Interviewer: A tryptophan sits among alanines and a methionine on the helical face of our target, a DUF488 family protein from Corynebacterium.

The target sequence is: MSLENRVTNPDGSITAVPVASYPVRRHEILLFRVFDVRGEQGGEGTARPAAFSVLADRLWPRGISKEDLQPDLWEKQLCPSKELREEFHDGLSFDEFSQRYRSELDQRAANGELADAMTTLSKAAGQGNIALLFAGKDTEHTHARVLAQWLVEAVSADADS

The starting minibinder is: MSEREKQFAKVFKKTILQLKKEPLEERKKLIGGMLRFMSFRGAGELTKEILKFVYENFKDDEEIRNVFLKHKEKWKKEDPEVGKVYEEVIKEA

A model of the two together, with the target as the first chain:
Amino acid sequence: MSLENRVTNPDGSITAVPVASYPVRRHEILLFRVFDVRGEQGGEGTARPAAFSVLADRLWPRGISKEDLQPDLWEKQLCPSKELREEFHDGLSFDEFSQRYRSELDQRAANGELADAMTTLSKAAGQGNIALLFAGKDTEHTHARVLAQWLVEAVSADADS
Amino acid sequence: MSEREKQFAKVFKKTILQLKKEPLEERKKLIGGMLRFMSFRGAGELTKEILKFVYENFKDDEEIRNVFLKHKEKWKKEDPEVGKVYEEVIKEA
């Protein structure tokens, strides 16, 4: 993919191109590979996305310092369990992985385990875009797409859409 | 409700019934978290269905009923549409 297709900021810097976007209320959930948003292309420094950023991986991305990536939210309970991630790595189909990951999220929500995270995300969805950041190379078969869709469902009771 | 919301409801309702077997402090914690989750989701059909199921299953449990009523008072102030759902659930019980 060519960088000339990216959207630029008013100051001329390059905004990363999201992998996908999902409408939520009046805004969007935007998926980015974490390596695309920690700074401007070409090593010109670190720029945060204009959106509320969520690190959607259980493990910190390799090769990125905490100073270079400062997510607004890192909640491991929003991520696939270690066991499910290992099964996916070992060949579980993306469709089966997706169904089981949604089930994990539903159960954690029902257990009250996601209440703090969802309080934060519901406020963020009312104020602007949310950026979900993931490290994996596969941008099509990524848990981040499942999480984005789940989050749309979780915050979509608002009448503004 | 959508098919996905119906599946949400099924998982939540199963968990609510299982809480009857748990110690009181665990029940209070989990119900509190569940009510908070549903309330921040907003005043939709799914929220009303889950709040109704919680209330109907625990209205005779004074401690859990008090957790429910505290959330009602909170949400009447913070989001009146959500607070109204709590009031409707109590009136319809």
């Amino acid at each position: 993919m060519s960088l000339e297709n990216r959207v630029t900021n008013p100051d001329g810097s390059i905004t990363a191109v999201p992998v996908a976007s999902y409408p939520v209320r009046r805004h969007e959930i935007l998926l980015f590979r974490v390596f695309d948003v920690r700074g401007e292309q070409g090593g010109e420094g670190t720029a945060r996305p204009a959106a509320f950023s969520v690190l959607a991986d259980r493990l910190w991305p390799r090769g990125i310092s905490k100073e270079d990536l400062q997510p607004d939210l890192w909640e491991k309970q929003l991520c696939p369990s270690k066991e499910l991630r290992e099964e996916f790595h070992d060949g579980l189909s993306f469709d089966e992985f997706s169904q089981r990951y949604r089930s994990e999220l539903d159960q954690r929500a029902a257990n009250g385990e996601l209440a703090d995270a969802m309080t934060t995300l519901s406020k963020a969805a009312g104020q602007g875009n949310i950026a979900l950041l993931f490290a994996g190379k596969d941008t099509e078969h990524t848990h981040a797409r499942v999480l984005a869709q789940w989050l749309v469902e979780a915050v979509s009771a608002d009448a503004d859409s | 409700m959508s098919e996905r919301e119906k599946q949400f409801a099924k998982v939540f309702k199963k968990t609510i019934l299982q809480l009857k077997k748990e110690p009181l402090e665990e029940r209070k914690k989990l119900i509190g978290g569940m009510l908070r989750f549903m309330s921040f989701r907003g005043a939709g059909e799914l929220t009303k269905e889950i709040l109704k199921f919680v209330y109907e299953n625990f209205k005779d449990d004074e401690e859990i009923r008090n957790v429910f009523l505290k959330h009602k008072e909170k949400w009447k102030k913070e989001d009146p549409e959500v607070g109204k759902v709590y009031e409707e659930v109590i009136k319809e019980a």

How does the binder meet that face?

Designer: With two helices. F8 on the first and F37 on the second both touch that tryptophan, target W150, while binder arginines pair with acidic residues around the site. All the structures and outcomes here are predictions from a model, with no experimental test behind them.

Interviewer: What does the first round, F37I, do?

Designer: It ranks far worse than the start. Binder F37 lies against target A109, M118 and W150, and with isoleucine there is no reliable placement of the binder. The shorter, branched side chain probably cannot fill the ring's space.

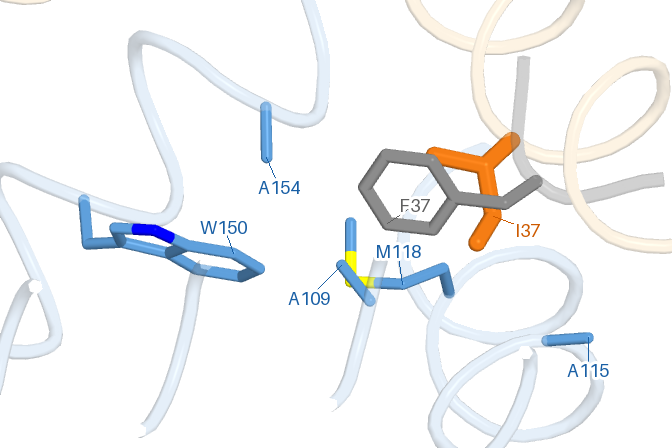
F37I, with the old side chain in gray, the new in orange, and target A109, M118 and W150 in blue. Dashes in these pictures mark polar contacts in a single prediction; the discussion ignores those that don't recur across predictions.

Interviewer: And T15G+R36M?

Designer: The calculation strongly disfavors the pair. On the binder's first helix, T15 hydrogen-bonds to target Q107 and touches A110. On the second, R36 rests on target A115 and forms a salt bridge with D116. The variant has no dependable pose, and this round cannot separate the two mutations.

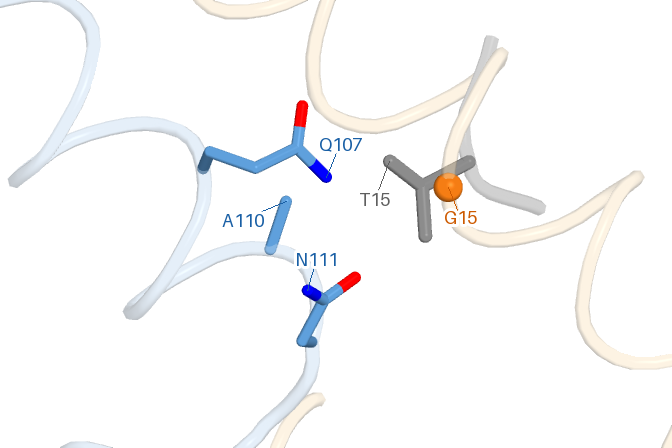
T15G beside target Q107, A110 and N111.

Interviewer: What about T15L+R36F at the same positions?

Designer: That also ranks far worse than the start. Leucine cannot supply the hydrogen bond, nor phenylalanine the salt bridge, but the docking is too uncertain to show which change matters.

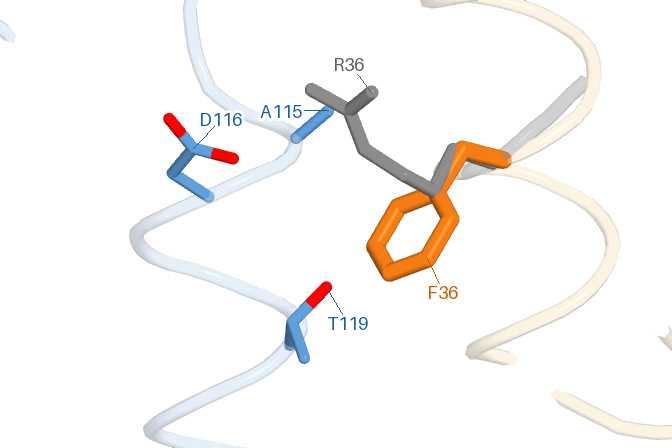
R36F laid onto the earlier design's pose, near target A115, D116 and T119.

Interviewer: How does F12H+G33W fare?

Designer: It is heavily disfavored, and no convincing complex emerges. Binder F12, on the first helix, covers target A109 and A110, while binder G33, on the second, only grazes target G112 and A115. Histidine may be too polar for the alanines, or tryptophan too large for the gap.

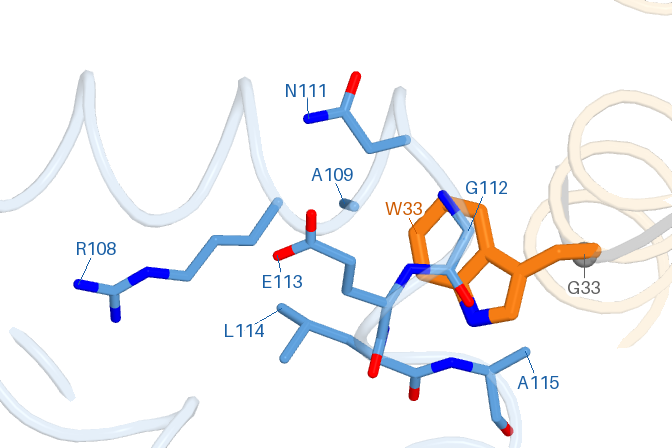
G33W laid onto the earlier design's pose, among target A109, G112 and A115.

Interviewer: What happens with F40L?

Designer: It ranks far better and becomes the running best. On the binder's second helix, phenylalanine touches target T119 and S122, whereas leucine meets M118 and T119. Trading contact with a polar serine for a nonpolar methionine plausibly suits a hydrophobic side chain.

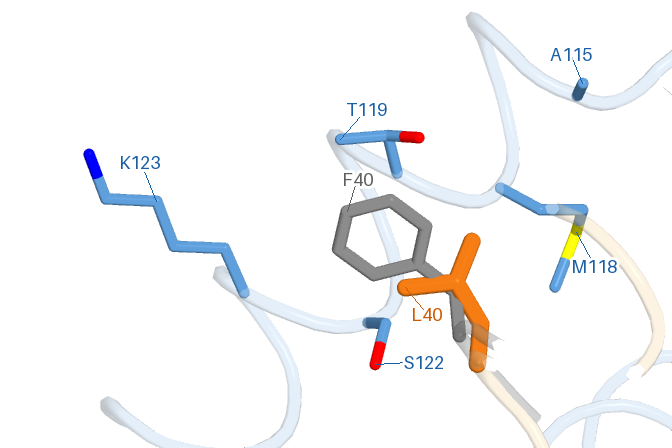
F40L with target M118, T119 and S122.

Interviewer: With L40 in place, what does F8L do?

Designer: The calculation favors it, so it is carried forward too. Binder F8 touches target D106 and W150; leucine keeps only D106, and binder R4 gains contact with target R102. The smaller residue may let the first helix settle differently, though the contacts alone don't explain the gain.

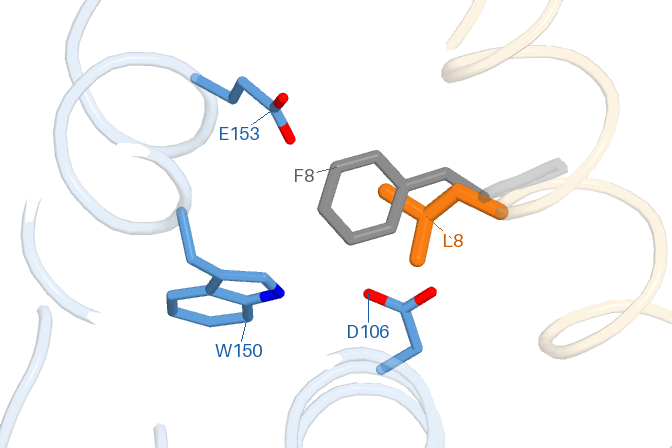
F8L near target D106, W150 and E153.

Interviewer: And T15L by itself?

Designer: It ranks far worse than the running best, with no trustworthy pose. Leucine is bulkier than threonine and lacks the hydroxyl available to target Q107, so either crowding or the missing hydrogen bond could be responsible.

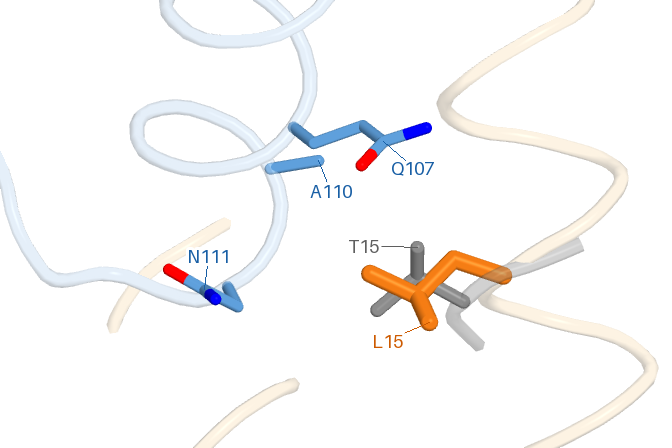
T15L alongside target Q107, A110 and N111.

Interviewer: What comes of R36W?

Designer: The mutation is strongly disfavored. Tryptophan stays on target A115 and adds packing and a hydrogen bond with T119, but gives up arginine's packing and salt bridge with D116. Its rigid bulk may fit poorly here, and the new contacts evidently don't compensate.

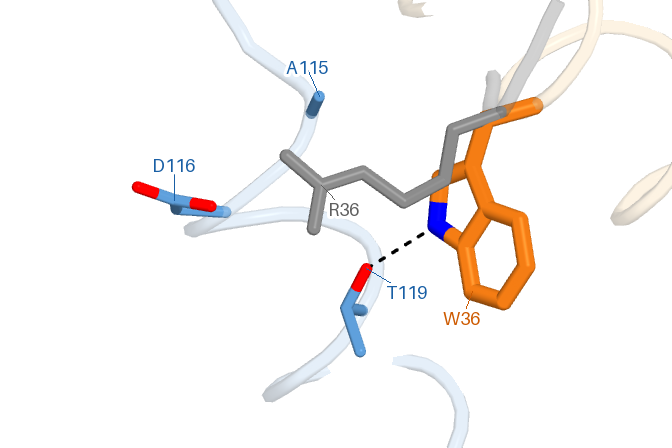
R36W with target A115, D116 and T119.

Interviewer: How about R4K+R41V?

Designer: Together they rank far worse. Binder R4 forms salt bridges with target D106 and E153, and binder R41, on the second helix, hydrogen-bonds to the backbone of target E153 and touches A154. The variant cannot be placed with confidence. Lysine keeps the charge without arginine's forked tip, and valine has no side-chain hydrogen-bond donor, so either might be costly.

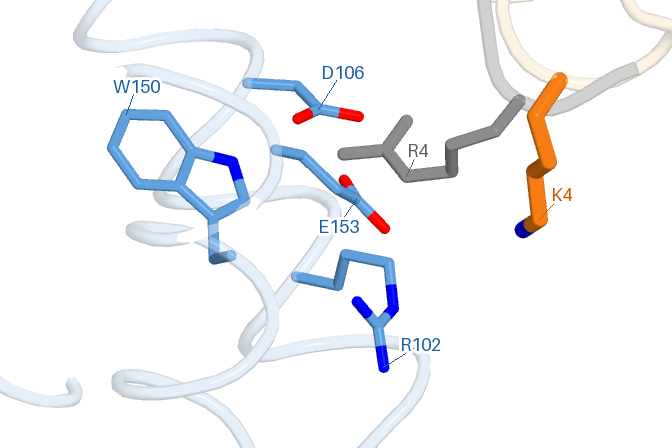
R4K laid onto the earlier design's pose, near target R102, D106 and E153.

Interviewer: What does T15G do alone?

Designer: The calculation disfavors it by a wide margin. Glycine keeps no consistent contact with the target, losing both Q107 and A110, and binder R36 stops packing against target D116. Since leucine also fares badly, I infer that this spot suits a small side chain that can both pack and hydrogen-bond. Glycine may loosen the helix as well.

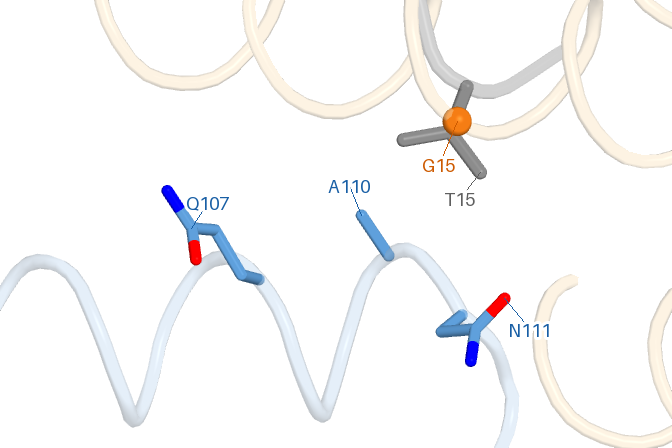
T15G near target Q107, A110 and N111.

Interviewer: And the round with F12Y+L40R?

Designer: It ranks far worse, and the binder's position becomes uncertain. One mutation adds a hydroxyl to the ring over target A109 and A110; the other puts a charge where leucine meets target M118 and T119. Both make nonpolar contacts more polar, and this round doesn't distinguish them.

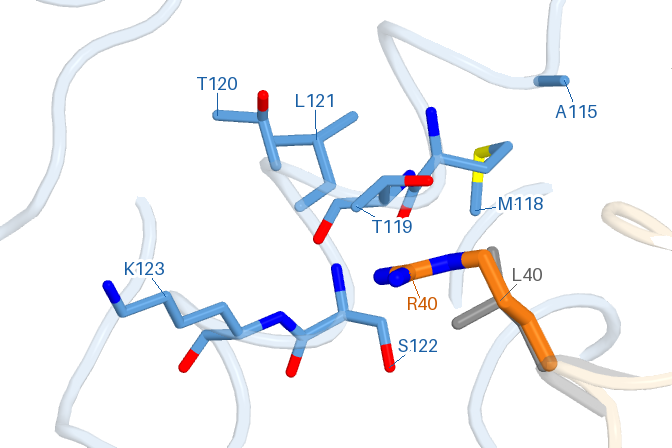
L40R laid onto the earlier design's pose, beside target M118, T119 and S122.

Interviewer: Where does L30T+R36M land?

Designer: It ranks better, joining F40L and F8L in the running best. On the binder's second helix, threonine touches target N111 just as leucine does. Methionine keeps target A115 but loses D116, so that salt bridge is dispensable in this setting. The contacts don't account for the improvement, and neither mutation can take sole credit. This does suggest that T15G was the main problem in T15G+R36M.

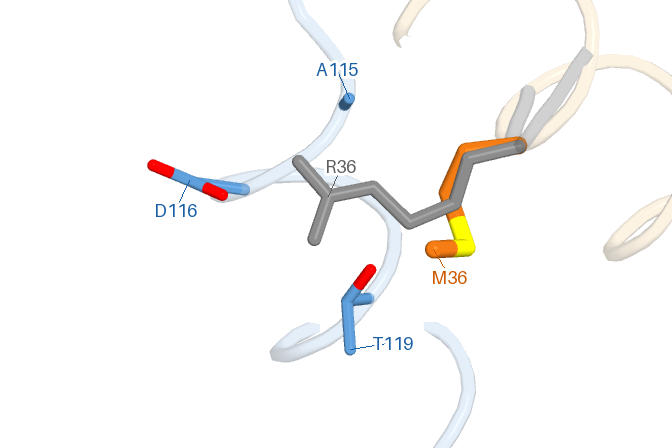
R36M alongside target A115, D116 and T119.

Interviewer: What about F12M+T15Y on that design?

Designer: That combination is strongly disfavored. Both new residues touch target A110, but the contact with A109 and the hydrogen bond to Q107 disappear. The binder seems to shift: its L40 gains backbone hydrogen bonds with target S156 and A157, and its W75 reaches target A159. Meanwhile binder V11, M36 and F37 lose target Q107, A115 and A154, respectively. Either mutation could drive the rearrangement.

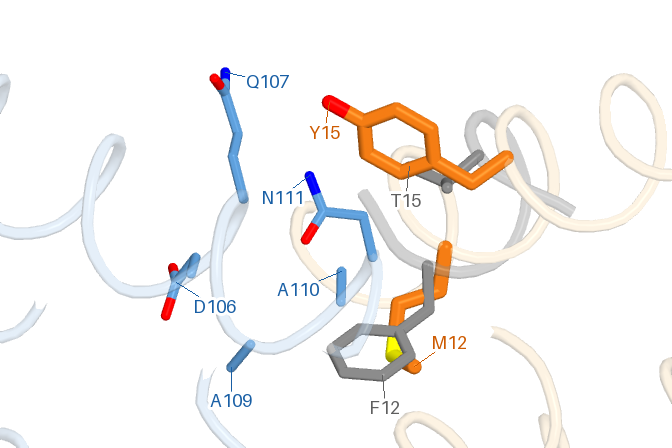
F12M+T15Y with target Q107, A109 and A110.

Interviewer: How does F12W+L40Q compare?

Designer: It ranks far worse. Tryptophan still covers target A109 and A110. Glutamine keeps target T119 and hydrogen-bonds to S122 but leaves M118, and binder F37 and R41 both lose target A154. Losing the methionine contact would fit the earlier preference for leucine, though the larger ring at binder position 12 could contribute.

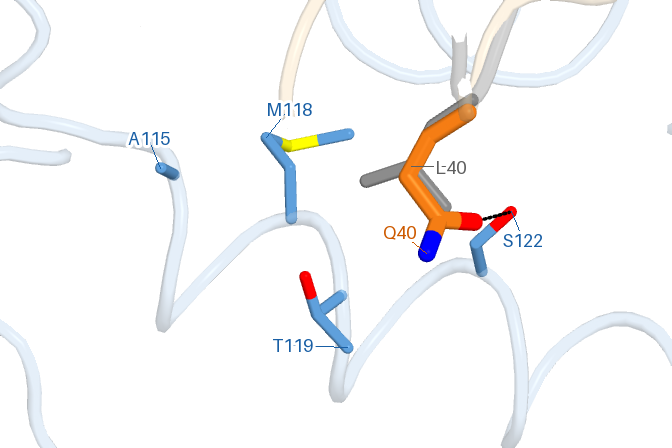
L40Q near target M118, T119 and S122.

Interviewer: And F12Y on its own?

Designer: It ranks about level, so the running best keeps phenylalanine. Tyrosine preserves the packing against target A109 and A110, although binder R41 loses its hydrogen bond to the backbone of target E153. That tolerance points to L40R as the likelier cause in F12Y+L40R, bearing in mind that the surrounding design differs.

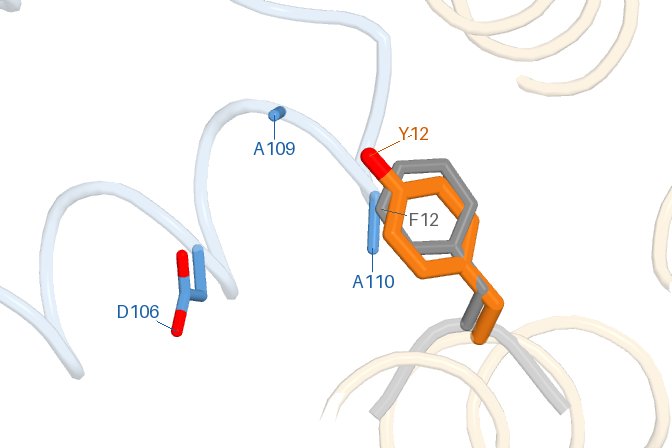
F12Y beside target D106, A109 and A110.

Interviewer: Which design ranks best overall?

Designer: The one carrying F8L+L30T+R36M+F40L, which ranks far better than the start and has a confidently predicted interface.

Its sequence is: MSEREKQLAKVFKKTILQLKKEPLEERKKTIGGMLMFMSLRGAGELTKEILKFVYENFKDDEEIRNVFLKHKEKWKKEDPEVGKVYEEVIKEA

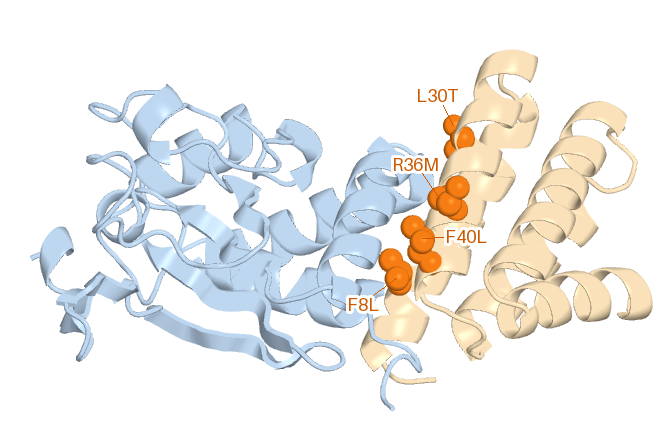
The whole final complex, with the target in pale blue, the binder in pale orange and the side chains that differ from the start as orange spheres.

Interviewer: So what does this target want from a binder?

Designer: The predictions favor a closely fitted hydrophobic center with a few polar contacts around it. On the binder's second helix, that means F37 against target A109, M118, W150 and A154, and leucine at binder position 40 against target M118 and T119. On the first helix, they favor phenylalanine or tyrosine at 12 over target A109 and A110, threonine at 15 hydrogen-bonding to target Q107, and leucine over phenylalanine at 8.

Binder R4 and R41 are favored for retention, pairing with target D106 and E153 and with the E153 backbone, respectively, although they are only changed together. Likewise, binder T30 and M36 are favored as a pair.

The calculation argues against isoleucine at binder position 37, glycine or leucine at 15, tryptophan at 36 and phenylalanine at 40. With less certainty, because the evidence comes from paired mutations, it also disfavors bulk at 33 and a polar or charged side chain at 40.